Interviewer: To hold a protein surface, a nanobody has to pay for the water it displaces, covering greasy groups and finding partners for polar ones. How do we approach that on this DUF5071 domain-containing protein from Alphaproteobacteria?

The target is: MTQEAVSRLCRIVPVLSDQLGPAQLDAAVRLLDALVHPLSSDDIRALMRLLPREGDLAHGLNWTILHAIEASPDWPLWDTLEDRESERVRIFLVRLANDGCHPPWERGEG

The starting nanobody is: EVQLVESGGGLVQPGGSLRLSCAASGFTSKDYSMAWFRQAPGKEREFVAESDRNGRTTYGASVVGRFTMSRDDSKNTVYLQMNSLRAEDTAVYYCAAFEERRAYSILSYWGQGTLVTVSS

Co-folded model of the target and the binder:
Amino acid sequence: MTQEAVSRLCRIVPVLSDQLGPAQLDAAVRLLDALVHPLSSDDIRALMRLLPREGDLAHGLNWTILHAIEASPDWPLWDTLEDRESERVRIFLVRLANDGCHPPWERGEG
Amino acid sequence: EVQLVESGGGLVQPGGSLRLSCAASGFTSKDYSMAWFRQAPGKEREFVAESDRNGRTTYGASVVGRFTMSRDDSKNTVYLQMNSLRAEDTAVYYCAAFEERRAYSILSYWGQGTLVTVSS
């Protein structure tokens, strides 16, 4: 079950990008500030879908979302981190590795 | 008013070194996660380095082993020491600050960027 603020964010924008108009950006900032923490696994999955696949920073909102996800006790969700072609996935993986956390498939398991 | 001002960019030869600074004002940097990003011409913005308020650093794969990020919270300043520079390091380098709340960061501040050109 996703919280209301996450559900509303998904309805406002298909993806968080630098191309958001001023009204969309303001609404997104307000909704992200209103998030109830820690995020549930369903919240994490929904927010991951809003992140751009390619290096768009969305005025920093994608980094804010990254930190909110990492603060959840349900993190990491390894099934969300399988697409190494995604820059955001690579960033999460580097940060997990820095904490000594490695995905099960990188240990030679395929 | 919150401001981040990058400096130290310029023209440098391949194999050279350059040190970038980011001076922060309007907030106390020790309460923030500080980061460097870069954007090369025709490419999307790339993560370079982040130092959280506990001093833990994380580097992008393309720069690990060559770049070192440090912070001097007494001066509200972060640094990026760039060694063994290559042509592909040519980019505008941006400093960013993310306000940390307990276990996560929200809403960032960004500098205007400083240009680094690595060329013969």

Designer: By comparing each mutant with the parent sequence, the best design so far. All structures and binding effects are model predictions, and experiments might disagree. Numbering runs sequentially along each chain, with no antibody scheme.

Interviewer: What happens with lysine in place of the binder's Arg56, in CDR2, and histidine in place of Ser108, in CDR3?

Designer: The starting design has no reliable docking position, so neither has known contacts. The pair is predicted to be neutral. The mutant doesn't settle on the target either, and the parent stays.

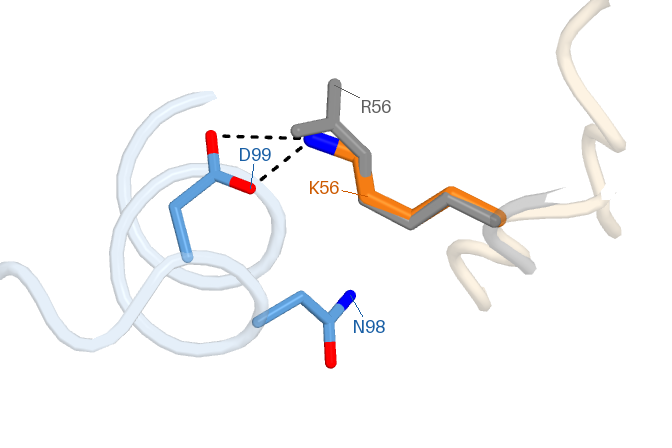
Lysine in place of Arg56 near target Asn98 and Asp99, with the old side chain gray, the new one orange and target residues blue. The close-ups each come from a single predicted structure, whose polar contacts are dashed; a bond that most other predictions lack is treated as absent in the text.

Interviewer: And glutamate in place of Thr58, in CDR2, with threonine in place of Ser108?

Designer: Again there are no established contacts to start from. Computed binding goes down. With neither complex well defined, I can't give a structural reason.

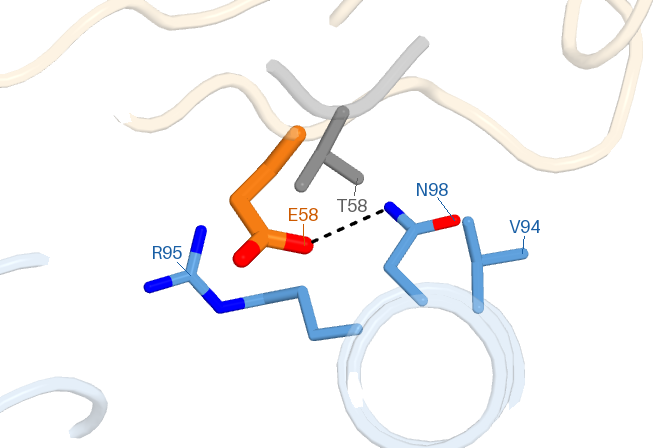
Glutamate in place of Thr58, with target Val94, Arg95 and Asn98.

Interviewer: How about arginine in place of Asp52 and aspartate in place of Thr58?

Designer: Both CDR2 residues start without defined partners. The predicted effect is positive, and this becomes the parent sequence. A credible complex emerges: binder Asp58 forms a salt bridge with target Arg95 and a hydrogen bond to Asn98. Binder Arg52 rests against target His67, though close to the like charge of Arg95. The rearranged charges probably help orient the loop, but I can't divide the credit.

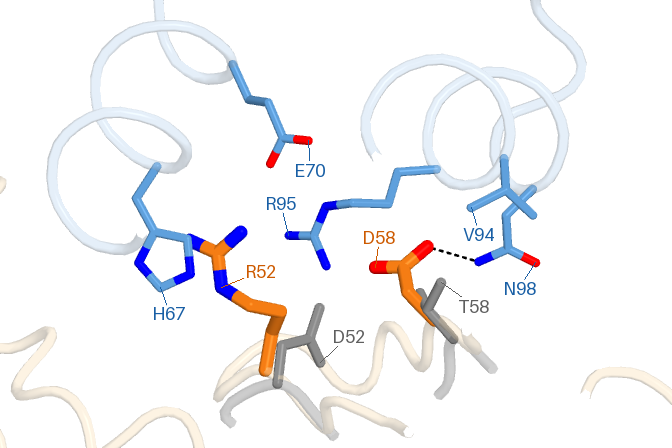
Aspartate in place of Thr58 and arginine in place of Asp52, with target His67, Val94, Arg95 and Asn98.

Interviewer: What about isoleucine in place of Ser29 and tryptophan in place of Phe98?

Designer: Ser29, in CDR1, has no lasting contact, while Phe98, in CDR3, lies against target Gly60 and Trp63. This is a predicted gain, and both changes carry forward. Binder Trp98 covers target Trp63, Thr64 and His67, hydrogen bonding to Thr64 and the Gly60 backbone. Its larger ring and NH donor plausibly suit this partly polar patch. Ile29 stays off the target, though an indirect contribution remains possible.

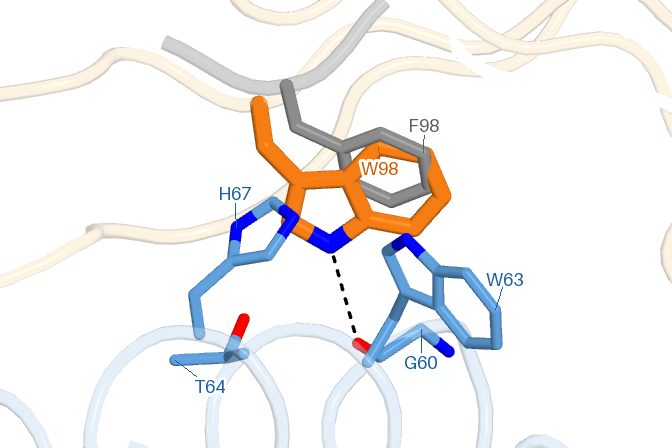
Tryptophan in place of Phe98, with target Gly60, Trp63, Thr64 and His67.

Interviewer: Suppose we put aspartate in place of Tyr59 and asparagine in place of Tyr104.

Designer: Tyr59, in CDR2, grazes target Val94, and Tyr104, in CDR3, leans on His37. The pair is predicted to be deleterious. The replacements keep similar neighbors, but binder Arg52 leaves target His67 and binder Ser108 loses a hydrogen bond. Removing two rings may loosen both loops.

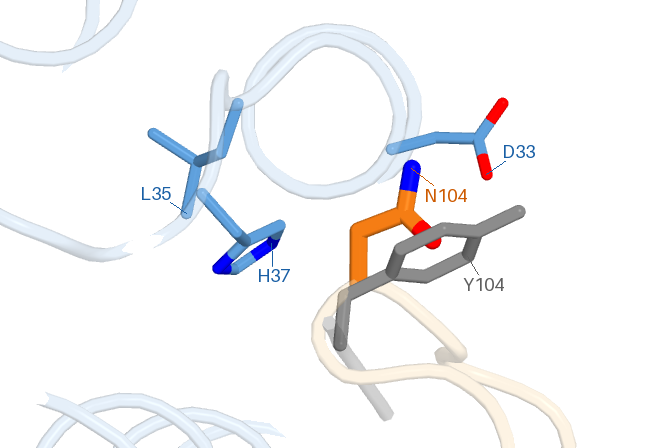
Asparagine in place of Tyr104, with target Asp33, Leu35 and His37.

Interviewer: Threonine in place of Arg52, lysine in place of Asp58 and histidine in place of Ser108?

Designer: Arg52 touches target His67, Asp58 pairs with Arg95, and Ser108 bonds to the His59 backbone. Computed binding goes down sharply, leaving no trustworthy complex. Lysine would face target Arg95 with the same charge, a likely penalty, though the other changes may contribute.

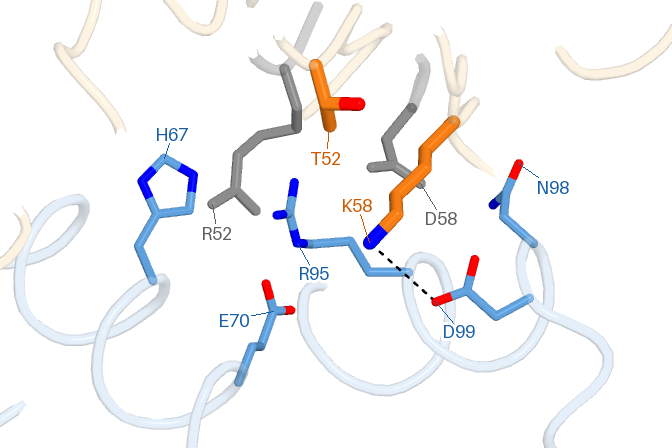
Lysine in place of Asp58 and threonine in place of Arg52, with target His67, Arg95, Asn98 and Asp99.

Interviewer: Take threonine in place of Glu50, asparagine in place of Arg56 and histidine in place of Tyr104.

Designer: Glu50, in CDR2, hydrogen bonds to target Trp63 and His67 and pairs with Arg95. Arg56 forms a salt bridge with target Asp99, and Tyr104 meets His37. The predicted loss is large, and docking becomes uncertain. I suspect Glu50 most, since short, neutral threonine could hardly serve all three partners.

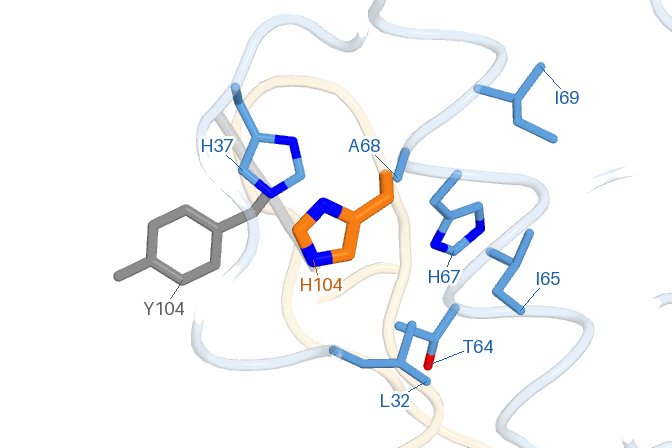
Histidine in place of Tyr104, overlaid on the parent's pose, with target residues including His37, His67 and Ala68.

Interviewer: What of tyrosine in place of Arg52, valine in place of Ile106 and isoleucine in place of Ser108?

Designer: Arg52 sits on target His67, Ile106 in CDR3 brushes Asp33 and Thr64, and Ser108 bonds to the His59 backbone. The predicted effect is strongly negative. Tyr52 hydrogen bonds to target Arg95, but Val106 remains marginal and Ile108, lacking a hydroxyl, loses contact. Binder Thr57, Asp58 and Trp98 each lose an interaction, suggesting that the interface shifts.

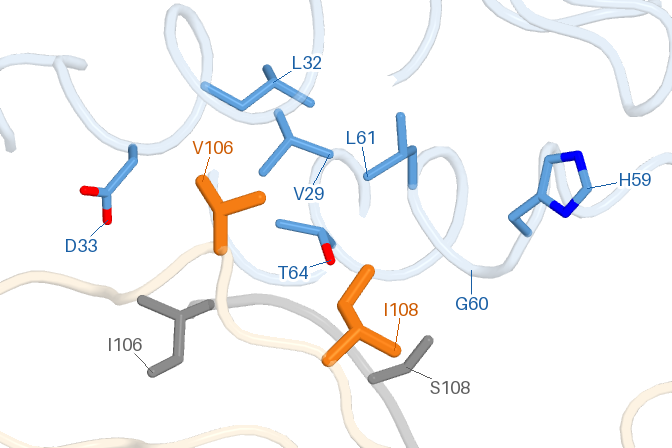
Valine in place of Ile106 and isoleucine in place of Ser108, with target residues including Asp33, His59 and Thr64.

Interviewer: And phenylalanine in place of Tyr104, with proline in place of Ile106?

Designer: Tyr104 has only target His37, and Ile106 just skims Asp33 and Thr64. Computed binding goes up, making this the parent. Phe104 now nestles among target His37, His67, Ala68 and Ala71, and Pro106 meets Val29 and Asp33, although binder Trp98 slips off His67. Without a hydroxyl, the ring may bury more easily beside the alanines, while proline may steady the loop.

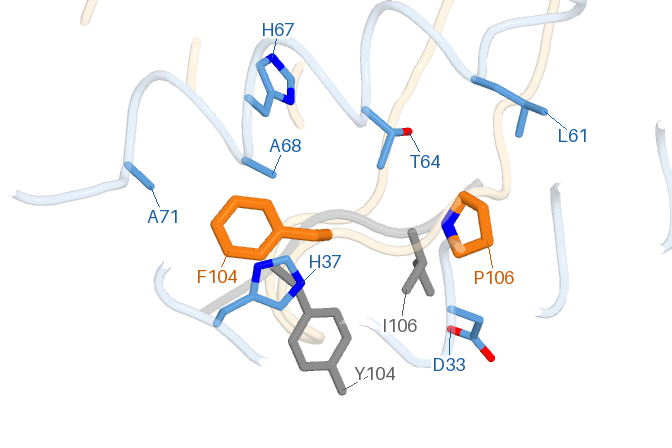
Phenylalanine in place of Tyr104 and proline in place of Ile106, with target Asp33, His37, His67, Ala68 and Ala71.

Interviewer: Consider lysine in place of Arg56, alanine in place of Thr57 and isoleucine in place of Phe104.

Designer: Arg56 pairs with target Asp99, the Thr57 backbone bonds to Asn98, and Phe104 occupies that histidine and alanine patch. This is predicted to be highly deleterious. Lys56 keeps the salt bridge, but Ala57 loses the hydrogen bond and Ile104 scarcely reaches target His37. A branched side chain seems a poor substitute for the flat ring, even though both are hydrophobic.

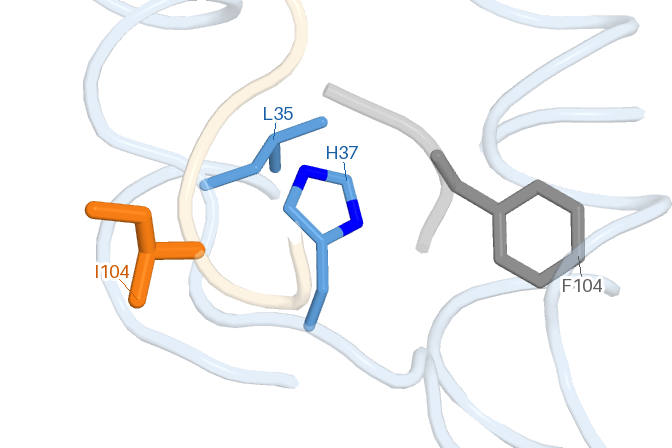
Isoleucine in place of Phe104, with the parent overlaid on the mutant's pose, beside target Leu35 and His37.

Interviewer: How about serine in place of Arg56, methionine in place of Ser105 and proline in place of Ser108?

Designer: Arg56 bonds to target Asp99 and the Arg95 backbone. In CDR3, Ser105's backbone bonds to target Thr64, and Ser108 bonds to the His59 backbone. The result is a predicted gain, and all three enter the parent. Ser56 hydrogen bonds to target Asp99, while binder Arg52 leaves His67 and takes over the salt bridge. Met105 keeps the backbone bond, Pro108 sits on target Gly60, and binder Trp98 trades its Gly60 bond for contact with Thr64. The smaller serine may make room for Arg52, and another proline may stiffen CDR3.

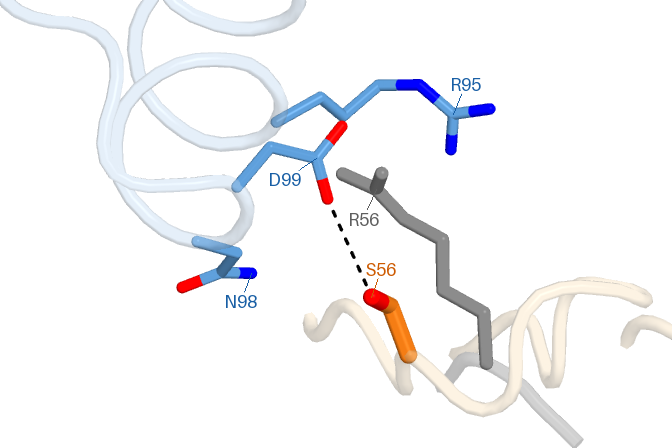
Serine in place of Arg56, with target Arg95, Asn98 and Asp99.

Interviewer: Histidine in place of Asp58 and asparagine in place of Pro106?

Designer: Asp58 holds target Arg95 and Asn98, and Pro106 lies against Val29, Leu32 and Asp33. The predicted effect is negative. His58 hydrogen bonds to target Asp99, but the salt bridges from binder positions 52 and 58 disappear. Asn106 retains only a backbone bond to target Thr64. The new contacts apparently don't repay the lost charge pairing and packing.

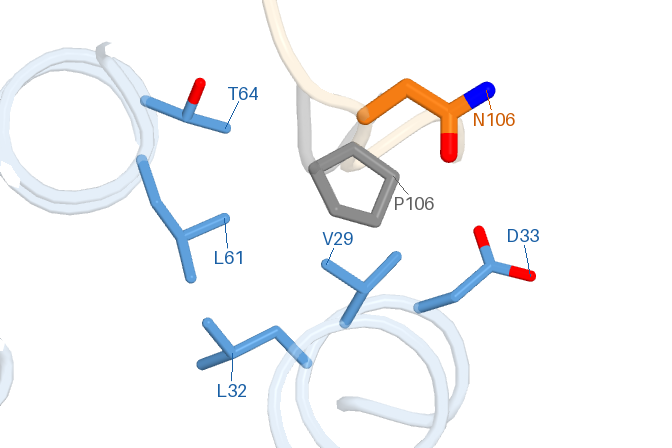
Asparagine in place of Pro106, with target Val29, Leu32, Asp33, Leu61 and Thr64.

Interviewer: What about tyrosine in place of Glu50 and serine in place of Pro108?

Designer: Glu50 links target Trp63, His67 and Arg95, while Pro108 covers Gly60. Computed binding goes down steeply, with no dependable placement. Earlier parents dock with Ser108, so replacing the carboxylate with a bulky, neutral ring is the likelier cause.

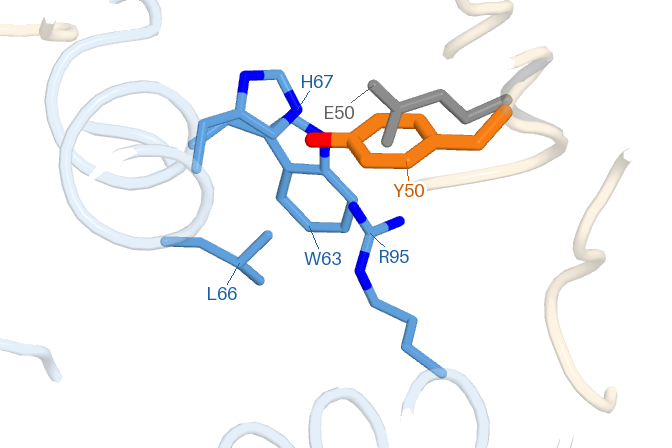
Tyrosine in place of Glu50, overlaid on the parent's pose, with target Trp63, Leu66, His67 and Arg95.

Interviewer: And alanine in place of Arg52, with aspartate in place of Leu107?

Designer: Arg52 bonds to target Asp99 and the Arg95 backbone. Leu107, in CDR3, tucks against target Val29, His59 and Leu61. There is a large predicted loss, and the complex is no longer well defined. Alanine can't form the salt bridge, and aspartate would bring charge into a greasy spot. Either might suffice.

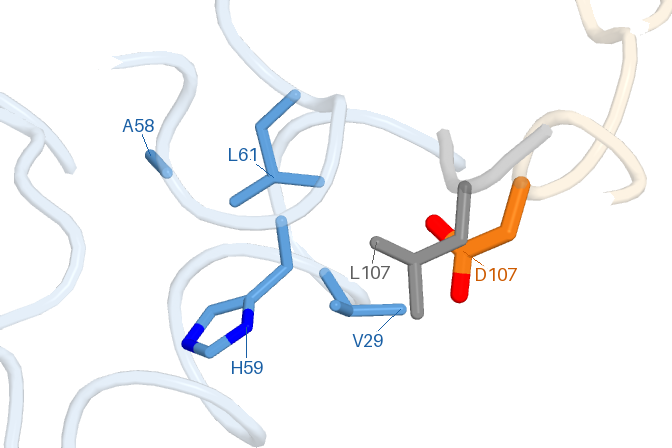
Aspartate in place of Leu107, overlaid on the parent's pose, with target Val29, Ala58, His59 and Leu61.

Interviewer: Glutamate in place of Phe104 and tryptophan in place of Pro108?

Designer: Phe104 contacts target His37, His67, Ala68 and Ala71, and Pro108 touches Gly60. The predicted effect is severely negative, with no convincing docking. Burying a carboxylate beside alanines is probably costly, and tryptophan may be too big beside the glycine.

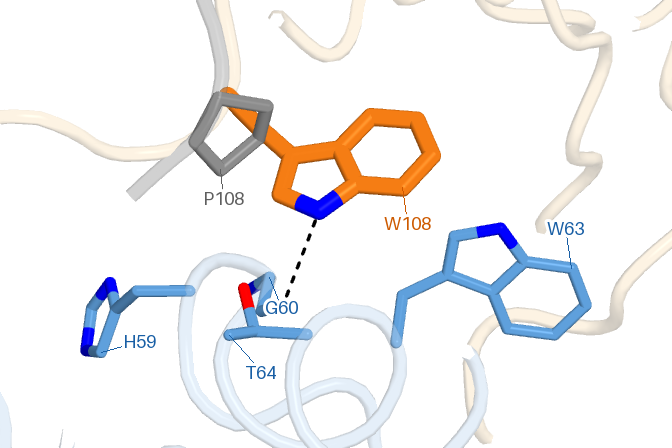
Tryptophan in place of Pro108, with target His59, Gly60, Trp63 and Thr64.

Interviewer: What happens with leucine in place of Pro106, phenylalanine in place of Leu107 and leucine in place of Pro108?

Designer: That stretch covers target Val29, Leu32, Asp33, His59, Gly60 and Leu61. The trio is predicted to be strongly deleterious. Leu106 touches target Thr64 and Leu108 keeps Gly60, but Phe107 finds no stable partner. Binder Trp98 loses target Thr64, and binder Glu50 loses its bond to Trp63. Loop shape seems to matter more than added hydrophobic bulk.

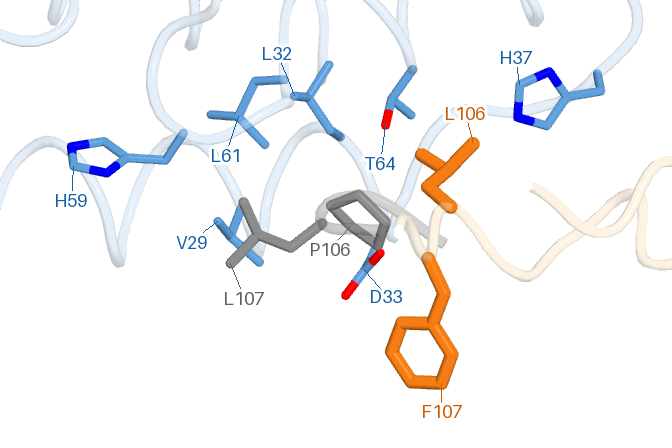
Leucine in place of Pro106 and phenylalanine in place of Leu107, with target residues including Val29, Leu32, Leu61 and Thr64.

Interviewer: Which design comes out best overall?

Designer: The parent that acquires Ser56, Met105 and Pro108, alongside the earlier Ile29, Arg52, Asp58, Trp98, Phe104 and Pro106. Its predicted binding is far better than the start's, and its modelled interface is confident.

Its sequence is: EVQLVESGGGLVQPGGSLRLSCAASGFTIKDYSMAWFRQAPGKEREFVAESRRNGSTDYGASVVGRFTMSRDDSKNTVYLQMNSLRAEDTAVYYCAAWEERRAFMPLPYWGQGTLVTVSS

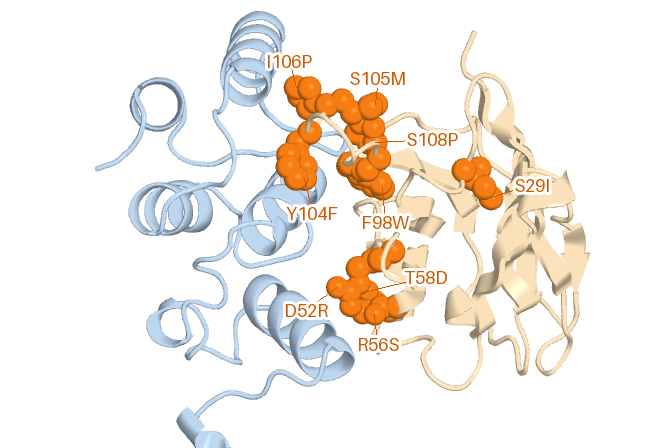
The whole final complex, with the target pale blue, the binder pale orange and side chains that differ from the start as orange spheres.

Interviewer: So what does this target want from a binder?

Designer: In CDR2, the predictions favor acids at 50 and 58 around target Arg95, with Arg52 and a small serine at 56 sharing target Asp99. In CDR3, they favor tryptophan at 98 over target Trp63, Thr64 and His67, and phenylalanine at 104 beside Ala68 and Ala71. A compact Pro106, Leu107, Pro108 stretch fits the target surface around Val29, Gly60 and Leu61. Binder framework residues Phe37, Arg45, Phe47 and Trp110 add packing around target Leu57 and Trp63.

The predictions argue against removing those acids or Arg52, putting charge at 104 or 107, dropping the ring at 104, and enlarging 106 through 108. Since the changes come in groups, each single-residue preference remains an inference.